A phenylalanine on one of the target's helices stood out at this site, met by four residues from three helices of the starting binder. The target was dephospho-CoA kinase from Halobacteriovorax sp., and the design was a 93-residue minibinder. All structures and effects on binding described here were computed, not measured.

Target sequence: MRTLKNKYISKTKEQRLYEQDIPTIGLTGGIATGKTSVSKYLEEKGLAVICADKLVKSIYAQPATIEFINQDYPSAIKNNEIDFKKLREIFFSDKEIQKKIEHYIYAKMPNAYLDAVSKFHDPGILIYDVPLLFEKGLDQKVDLSILVYASPEIQVKRLMNRDGISKELALNIISKQISIDEKKEKSDFIVDNSQTLENSFSQIDQLLELLLEN

Starting binder: RRPRFSRQARELARLLGGEPRAERIYDVFRRFVDAPPEERRALRPELVRLLAEAADRGSRRFERAVFAFLYAAFADEGSSFVFWFLYNAADDD

Computed backbone of the complex, before any changes:
Amino acid sequence: MRTLKNKYISKTKEQRLYEQDIPTIGLTGGIATGKTSVSKYLEEKGLAVICADKLVKSIYAQPATIEFINQDYPSAIKNNEIDFKKLREIFFSDKEIQKKIEHYIYAKMPNAYLDAVSKFHDPGILIYDVPLLFEKGLDQKVDLSILVYASPEIQVKRLMNRDGISKELALNIISKQISIDEKKEKSDFIVDNSQTLENSFSQIDQLLELLLEN
Amino acid sequence: RRPRFSRQARELARLLGGEPRAERIYDVFRRFVDAPPEERRALRPELVRLLAEAADRGSRRFERAVFAFLYAAFADEGSSFVFWFLYNAADDD
């Protein structure tokens, strides 16, 4: 069973996110840096990856959440499931609706995380794939951080292509996050995803050899 | 020199090139930008509704661009996993 080398364990159980006994790596990036591809590669290698976006999605799939939304926003429910297109419209329309839904989802995050951990059989390490690691101060609750990096120029180009938006709009969206270069300064390790995916996977392989022990 | 809404007006104009209801959406956006905070709250649902309806009539790519615009316009107050998820990841499998 692969575990994090002792010299990289920086947190006690009480200091770690949701008080986990298992050493935890925070995997993050910036918009359009390609973190998802790296996260999937780590899963394929058999590592215990917990994805924040999948946790949020799992909460929206719970019957209790569907009931919560249906009470006040029945137009966002279709065939007993969340209609995310309609939910986005409602969410973006009103700050008080935004706060109410955010409060509900955040209250459910700890149990969603613990449930996801429970599905792994005695993992030696957890990888928390979380887009806002630094913005939400979660870097202080993991043993080390890995940044999936791409230069600001590459971020803009990839986001423009992905969303079909102007450069000006892409720059505005990127500005909502801590800059990728500031994240690079704060991160313990960097995977540069500016070139091919094969190049990035090679960097991951080398990093796992550095960080993990049998 | 100009406030961020001036920049967003140009972004909105670029986004809506070819949209049949562009003039109505511009009108609501201008009123939103010029309004005091309390009136902005009342105008925001109308603006979002008009843009969402335009997105429904458009391509998937246009829909992404509409919600990118809305995220850029409104994310400052609630940079959160939930806001991020609804913009960035809700449509992912």
């Amino acid at each position: 069973m692969r575990t994090l080398k002792n010299k990289y364990i920086s947190k006690t159980k009480e200091q770690r996110l949701y008080e986990q006994d298992i050493p935890t790596i925070g995997l993050t990036g910036g918009i359009a840096t390609g973190k998802t591809s790296v996260s999937k590669y780590l899963e394929e290698k058999g590592l215990a990856v917990i994805c924040a976006d999948k946790l949020v999605k799992s909460i929206y799939a719970q019957p209790a959440t569907i009931e919560f939304i249906n009470q006040d926003y029945p137009s966002a429910i279709k065939n007993n499931e969340i209609d995310f297109k309609k939910l986005r419209e409602i969410f973006f329309s009103d700050k008080e609706i935004q706060k109410k839904i955010e409060h509900y989802i955040y209250a459910k995050m700890p149990n969603a995380y613990l449930d996801a951990v429970s599905k792994f059989h005695d993992p030696g390490i957890l990888i928390y794939d979380v887009p806002l690691l630094f913005e939400k101060g979660l870097d202080q609750k993991v043993d080390l951080s890995i940044l999936v990096y791409a230069s600001p120029e590459i971020q803009v180009k990839r986001l423009m292509n992905r969303d079909g938006i102007s450069k000006e709009l892409a720059l505005n969206i990127i500005s909502k996050q801590i800059s990728i270069d500031e994240k690079k300064e704060k991160s313990d390790f960097i995977v540069d995803n500016s070139q091919t995916l094969e190049n990035s996977f090679s960097q991951i392989d080398q990093l796992l050899e550095l960080l993990l022990e049998n | 020199r100009r406030p961020r809404f001036s920049r967003q007006a140009r972004e909105l104009a670029r986004l809506l090139g070819g949209e049949p209801r562009a003039e109505r959406i511009y009108d609501v956006f201008r009123r939103f930008v010029d309004a005091p905070p309390e009136e902005r709250r009342a105008l925001r649902p109308e603006l979002v509704r008009l843009l969402a309806e335009a997105a429904d009539r458009g391509s998937r790519r246009f829909e992404r661009a509409v919600f990118a615009f809305l995220y850029a316009a409104f994310a400052d107050e609630g940079s959160s996993f939930v806001f991020w998820f609804l913009y960035n990841a809700a449509d992912d499998d």

That phenylalanine, target Phe92, lay beside Phe91 and Arg88. Binder helices 3 and 4 met this patch, while helix 5 spread aromatic side chains across the site. Each mutant was made from the incumbent, the best design so far, and compared with it.

## Mutant 1

The first changes were E11L, P45L and Y71L. Binder Glu11 in helix 1 had rested on target Leu169, Pro45 in helix 3 on target Ser93, and Tyr71 in helix 4 on target Ile173 and Lys176.

The modelled interface deteriorated, and the starting design stayed. Leu11 added target Glu168, but Leu45 only grazed Ser93 and Leu71 lost Lys176. Leucine may have replaced the broad aromatic ring poorly, though no change was isolated.

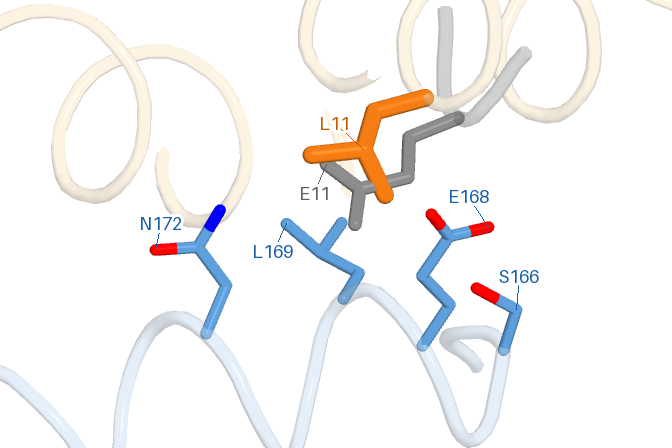
E11L near target Glu168 and Leu169, with the old side chain gray, the new one orange and target residues blue. The close-ups each come from a single predicted structure, whose polar contacts are dashed; some don't hold up in repeat predictions, and the text doesn't count them.

## Mutant 2

R14H, R44A and Y87G came together. Binder Arg14 had touched target Ser166, and Arg44 had hydrogen-bonded to the target's Phe92 backbone. Tyr87 in helix 5 had lain against target Ile31 and Ile173 while hydrogen-bonding to Arg162 and Asp163.

A severe deterioration of the modelled interface ruled this mutant out. No reliable pose emerged, so its contacts could not be read. Glycine plausibly loosened the helix, besides removing tyrosine's ring and hydroxyl, but the lost arginines could have mattered as much.

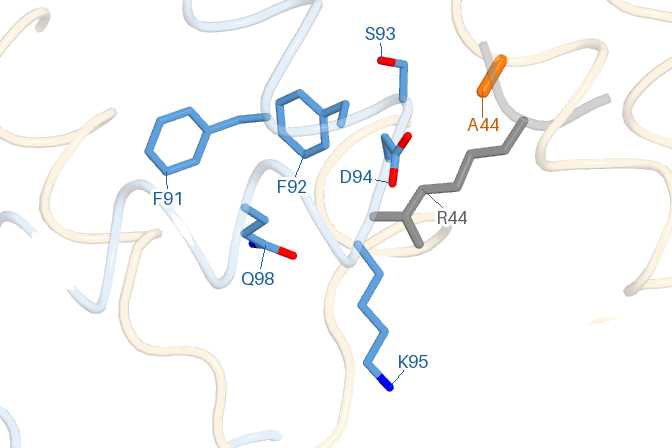
R44A beside target Phe92, Ser93 and Asp94.

## Mutant 3

This mutant combined E11L, V48Y and N88E. Binder Glu11 had touched target Leu169, Val48 in helix 3 had sat against target Glu89, Phe92 and Ser93, and Asn88 had hydrogen-bonded to target Arg162.

The incumbent stayed, as the modelled interface deteriorated sharply. Leu11 again added target Glu168, Tyr48 exchanged target Ser93 for Arg88, and Glu88 formed a salt bridge with Arg162. Nearby binder Ala52 lost target Glu89, suggesting that tyrosine was too bulky for the valine's place.

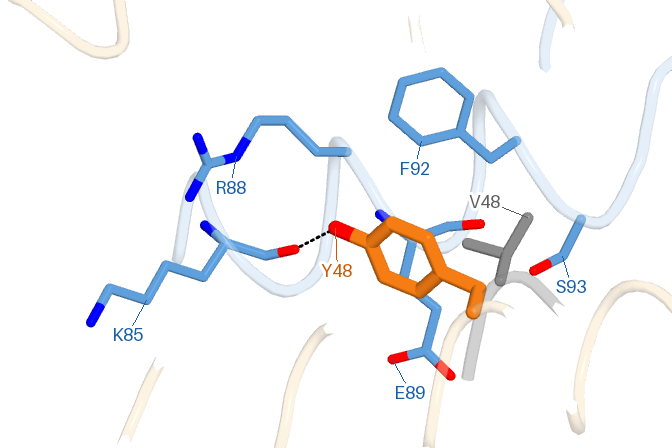
V48Y among target Arg88, Glu89, Phe92 and Ser93.

## Mutant 4

E63Y and F69I altered helix 4, and F83W helix 5. Binder Glu63 had paired with target Arg88, Phe69 had grazed target Leu169, and Phe83 had met target Phe91, Phe92 and Gln98.

The modelled interface deteriorated greatly, and nothing was kept. Tyr63 touched target Lys85 and hydrogen-bonded to Arg88, while the other two retained their partners. Tryptophan may have crowded the aromatic patch, or Phe69 may have supported the binder's own fold.

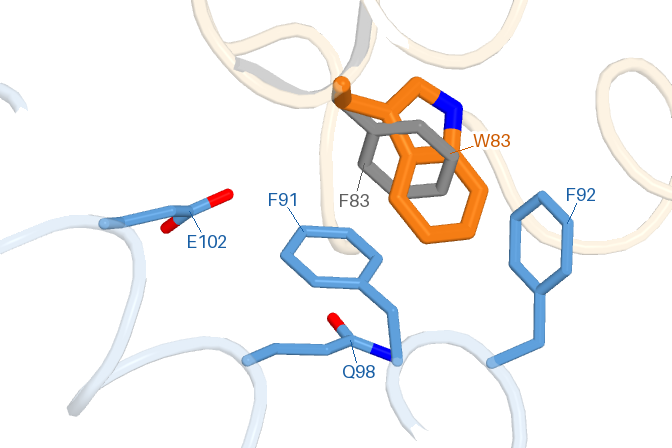
F83W facing target Phe91, Phe92 and Gln98.

## Mutant 5

Here F69I accompanied R4W and A68K. Binder loop residue Arg4 had sat near the like charge of target Lys176, Ala68 in helix 4 against target Ile165, and Phe69 at the edge of target Leu169.

This set was also dropped after a large deterioration of the modelled interface. Trp4 skimmed target Asn172, and Ile69 stayed marginal. Lys68 reached target Ile173 and paired with Asp163, but approached the target's positive Arg162. That repulsion was one possible cost, and F69I, shared with mutant 4, was another.

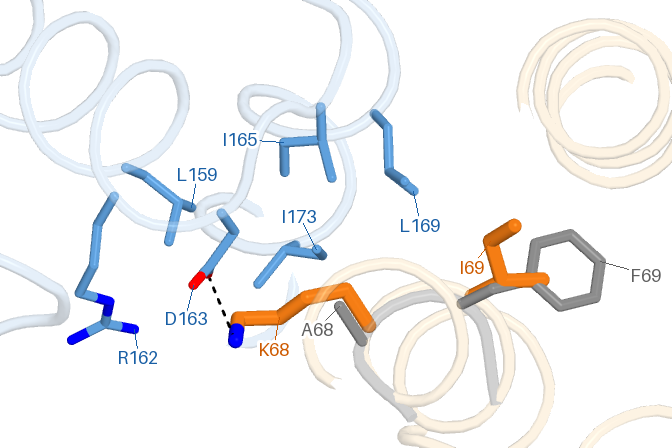
A68K and F69I with target Arg162, Asp163, Ile165 and Leu169.

## Mutant 6

The changes were F67H, F85L and D91V. Binder Phe67 in helix 4 had leaned on target Arg88 and Phe92, and Phe85 in helix 5 on target Asp53, Val56, Lys57, Tyr60 and Phe84. In the binder's tail, Asp91 had formed a salt bridge with target Arg88.

The modelled interface deteriorated, leaving the incumbent in place. His67 held only Arg88, and neither Leu85 nor Val91 found a lasting partner. Leucine probably lacked the reach and flat face to fill the ring's pocket.

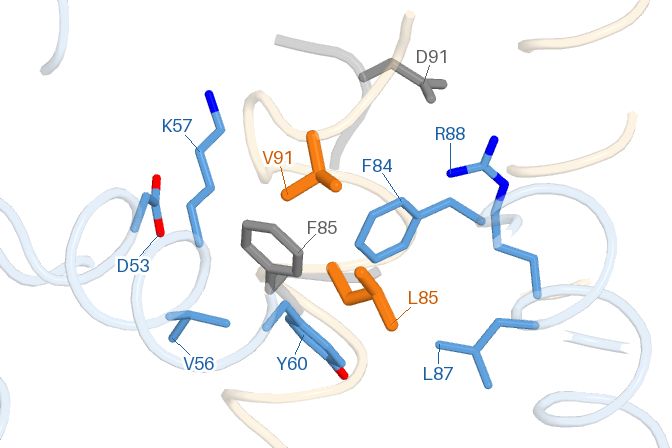
F85L and D91V with target Val56, Tyr60, Phe84 and Arg88.

## Mutant 7

E11Q, R49Q and A72I followed. Binder Glu11 had touched target Leu169, and Arg49 had brushed target Glu89. Ala72 in helix 4 had met target Asn172, with a backbone hydrogen bond to Lys176.

The modelled interface deteriorated steeply, and the mutant was discarded. Gln11 added target Glu168, and Gln49 remained peripheral. Ile72 touched target Leu169, Asn172, Ile173 and Lys176, but the hydrogen bond disappeared and binder Tyr71 lost Ile173. The branched side chain may have wedged the helices apart.

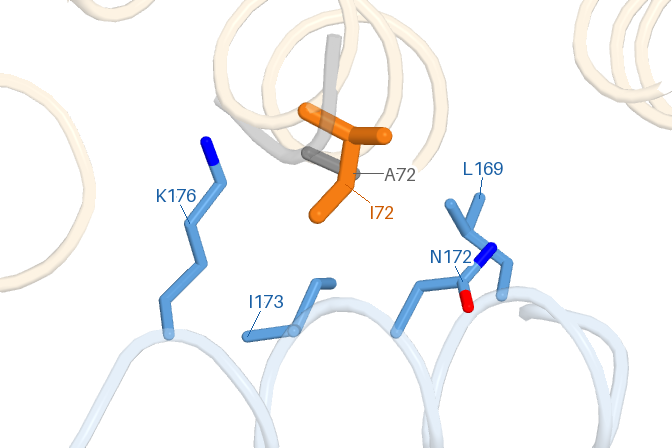
A72I against target Leu169, Asn172, Ile173 and Lys176.

## Mutant 8

This mutant carried E11K, R44Y and D56E. Binder Glu11 had contacted target Leu169. In helix 3, Arg44 had engaged target Ser93 and the Phe92 backbone, and Asp56 had paired with target Lys85.

Deterioration of the modelled interface was severe, so the incumbent remained. The binder could not be placed with confidence, leaving no contacts to explain the result. Losing Arg44, as in mutant 2, was a possible cause.

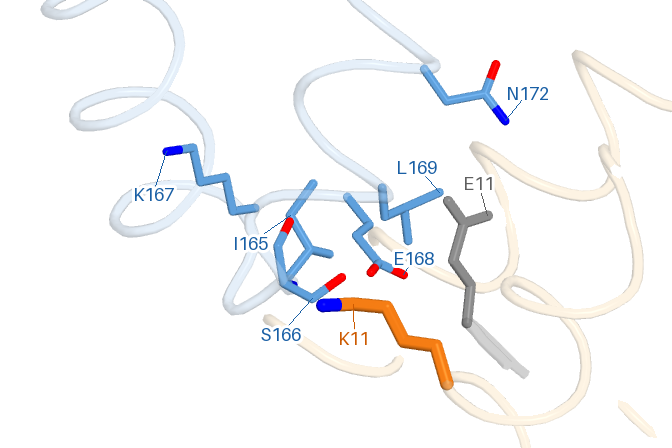
E11K, laid onto the incumbent's pose, near target Lys167, Glu168 and Leu169.

## Mutant 9

E11P, E63A and E77R replaced three binder glutamates. Glu11 had touched target Leu169, Glu63 had formed a salt bridge with target Arg88, and loop residue Glu77 had lacked a steady partner.

The modelled interface held about level, and the changes were not adopted. Pro11 met target Glu168 and Leu169, Ala63 lost contact, and Arg77 grazed target Ser175 and Lys176. Unless the changes offset one another, the Glu63 bridge was dispensable, making its loss an unlikely explanation for mutant 4.

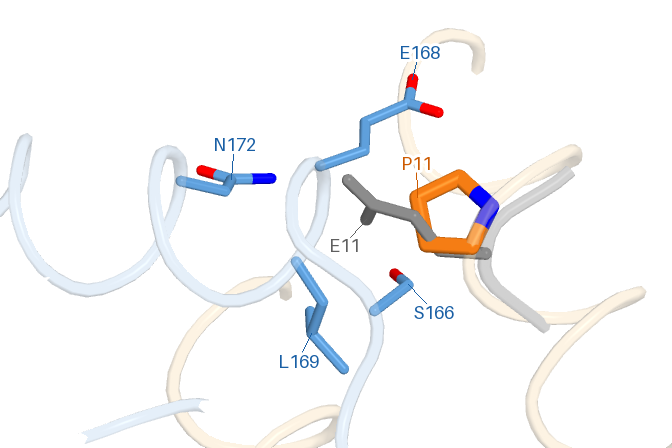
E11P beside target Ser166, Glu168 and Leu169.

## Mutant 10

Q8Y and A65R enlarged two binder residues. Gln8 in helix 1 had scarcely reached target Asn172, and Ala65 in helix 4 had skimmed target Asp163, Gly164 and Ile165.

With the modelled interface essentially unchanged, the incumbent stayed. Tyr8 touched target Leu169 and hydrogen-bonded to Asn172, while Arg65 bonded to the Gly164 backbone. Binder Arg14, Arg61 and Ala72 lost neighbouring contacts, perhaps cancelling those gains.

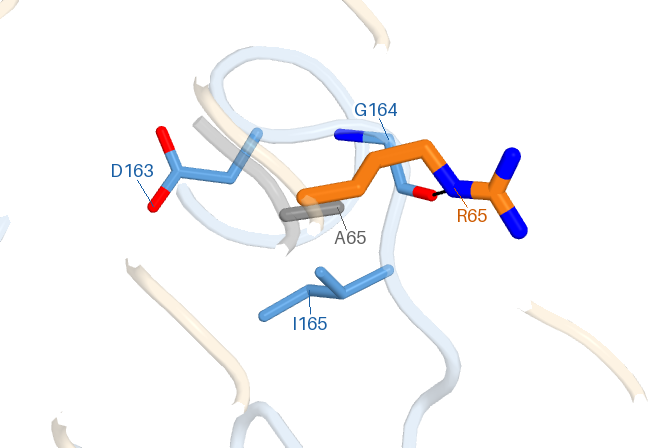
A65R alongside target Asp163, Gly164 and Ile165.

## Mutant 11

R14H and R44A returned, now with D92N in the tail. Binder Arg14 had met target Ser166, Arg44 had engaged target Phe92 and Ser93, and the Asp92 backbone had hydrogen-bonded to target Lys57.

The modelled interface deteriorated heavily, and the set was dropped. His14 and Ala44 made only glancing contacts, and Asn92 none that persisted. All three mutants lacking Arg44 had fared very poorly, suggesting that its long reach to the target backbone mattered, although it was never changed alone.

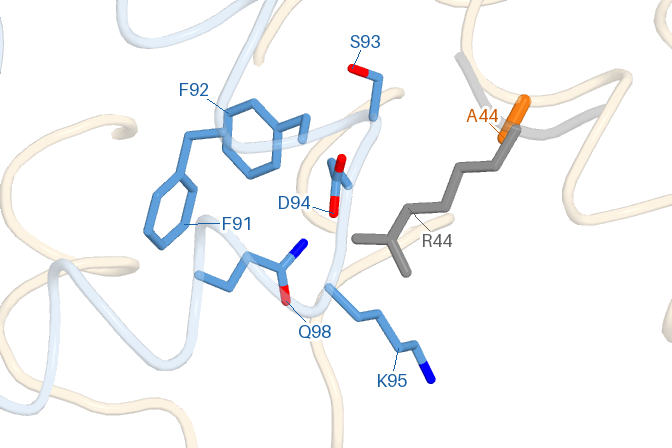
R44A with target Phe91, Phe92 and Ser93.

## Mutant 12

E11L was joined by Y87I and D93L. Binder Glu11 had touched target Leu169, and the terminal Asp93 had grazed target Lys57. Tyr87 had linked target Ile31 and Ile173 with the charged Arg162 and Asp163.

The result was a deterioration of the modelled interface, and the incumbent held. Leu11 added target Glu168, and Leu93 found target Phe84. Ile87 met target Phe92 but gave up all of tyrosine's partners, probably because a short, nonpolar side chain could not serve that mixed surface.

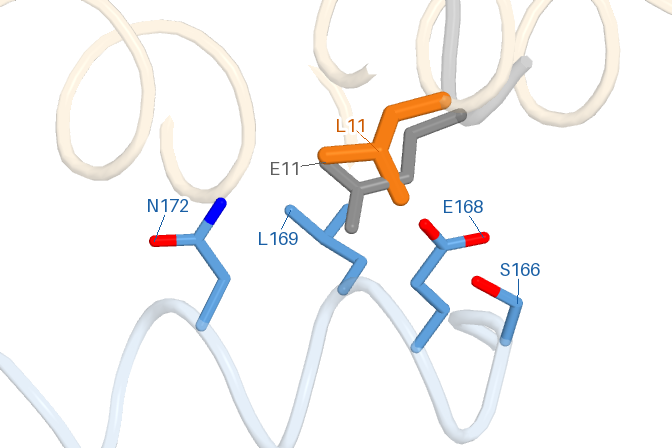
E11L near target Glu168, Leu169 and Asn172.

## Mutant 13

D56N and A90V were paired. Binder Asp56 in helix 3 had made a salt bridge with target Lys85, and Ala90, just beyond helix 5, had touched target Phe84.

The modelled interface improved, and this mutant became the incumbent. Asn56 only brushed Lys85, whereas Val90 lay against both target Phe84 and Arg88. Valine plausibly covered more of the ring and the arginine's hydrocarbon stem, though the two changes were not separated.

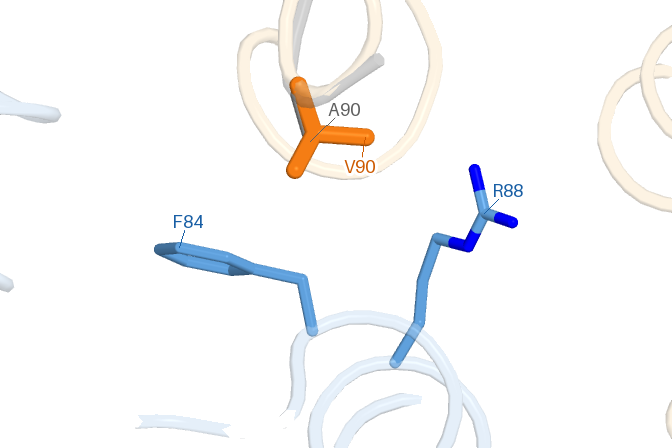
A90V beside target Phe84 and Arg88.

## Mutant 14

Q8Y, F67Y and F83A were added to the new incumbent. Binder Gln8 had lacked a steady partner there, Phe67 had rested on target Arg88 and Phe92, and Phe83 on target Phe91, Phe92 and Gln98.

All three were carried forward because the modelled interface improved. Tyr8 hydrogen-bonded to target Asn172, Tyr67 kept both partners, and Ala83 retained only Phe91. Binder Arg44 gained a hydrogen bond to the target's Ser93 backbone, and the binder's Phe74 backbone gained one to Gln98. Shrinking residue 83 may have let its neighbours settle closer, consistent with tryptophan's showing in mutant 4, but credit could not be assigned to one change.

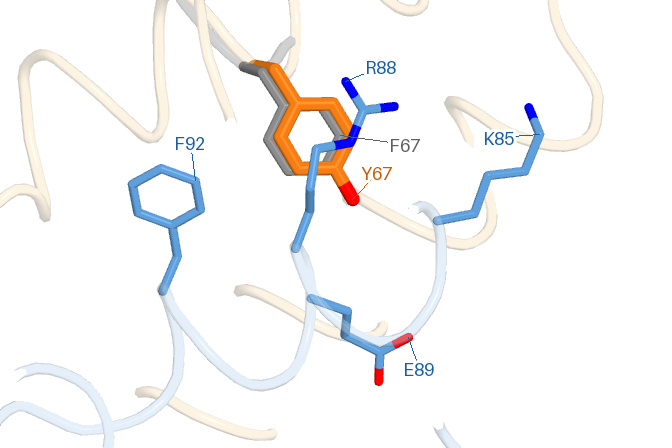
F67Y facing target Arg88 and Phe92.

## Mutant 15

Next came A52S, S80E and F85H. Binder Ala52 had touched target Glu89, loop residue Ser80 had hydrogen-bonded to target Glu102, and Phe85 had occupied the pocket around target Val56 and Tyr60.

The modelled interface was about as good as before, and the incumbent stayed. Ser52 kept its contact, while Glu80 paired with target Lys136 but sat near the negative Glu102, possibly an even trade. His85 retained target Asp53, Val56 and Tyr60, suggesting that a flat ring suited this pocket better than leucine had.

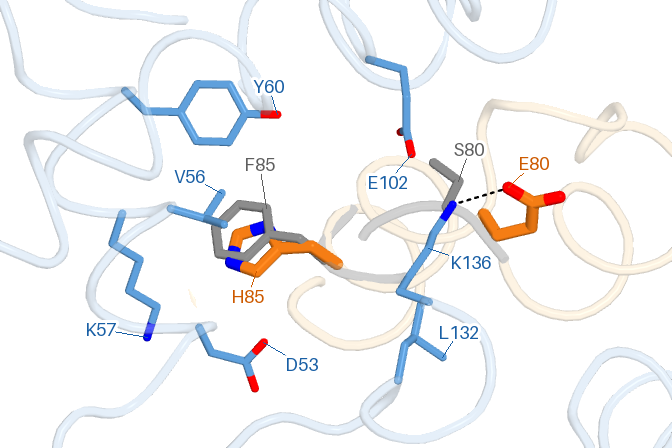
F85H and S80E with target Val56, Tyr60, Glu102 and Lys136.

## Mutant 16

The changes were R14Y and L86A. Binder Arg14 had touched target Ser166, and Leu86 in helix 5 had lain against target Arg88 and Phe91.

Neither was kept, as the modelled interface stayed roughly level. Tyr14 added target Ile165. Ala86 met target Phe92, and its backbone and that of binder Tyr87 hydrogen-bonded to Arg88, perhaps compensating for the lost bulk.

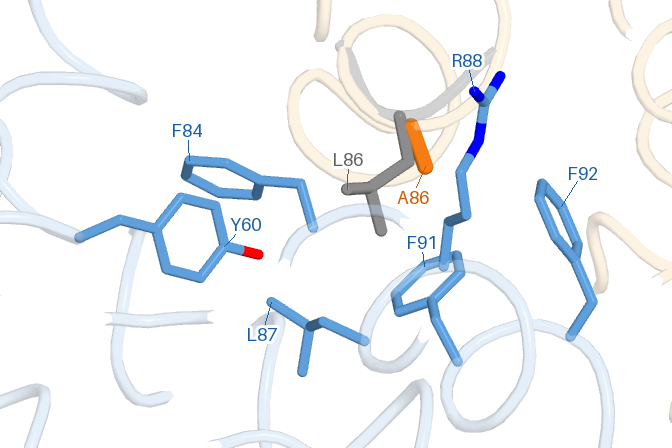
L86A among target Arg88, Phe91 and Phe92.

## The final design

Mutant 14 was the best overall, carrying Q8Y, D56N, F67Y, F83A and A90V. Its modelled interface was confidently predicted and greatly improved over the start.

Final binder: RRPRFSRYARELARLLGGEPRAERIYDVFRRFVDAPPEERRALRPELVRLLAEAANRGSRRFERAVYAFLYAAFADEGSSFVAWFLYNAVDDD

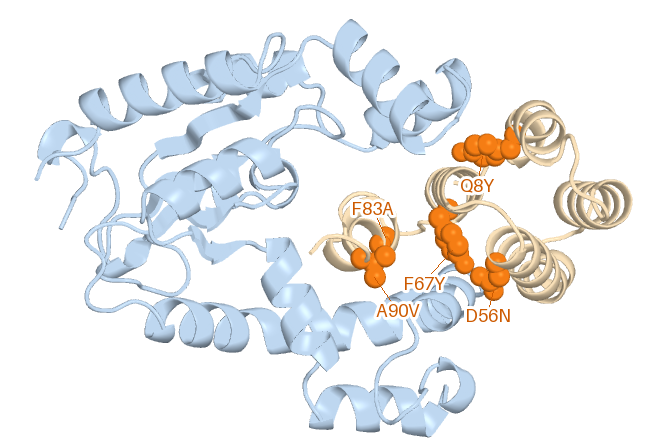
The final complex, with the target pale blue, the binder pale orange and side chains that differ from the start as orange spheres.

## What the target favored

The predictions favored an aromatic helix 5. Binder Phe81 lay among target Tyr106, Pro131 and Leu132, Val82 against target Phe91 and Ile105, and Trp84 against target Ile31, though none was varied. Position 85 appeared to prefer a ring, and position 87 a tyrosine able to combine packing with hydrogen bonds. Around target Phe92, the favored binder had arginine at 44, a compact valine at 48, phenylalanine or tyrosine at 67 and alanine at 83. Valine at 90 covered target Phe84 and Arg88.

Because changes always came in groups, these preferences remained inferences. The predictions argued against removing binder Arg44 or Tyr87, trading the rings at 69, 71 or 85 for aliphatic side chains, and adding bulk at 48, 68, 72 or 83. Salt bridges were a poor guide: new ones appeared in much poorer mutants, and one was lost as the modelled interface improved.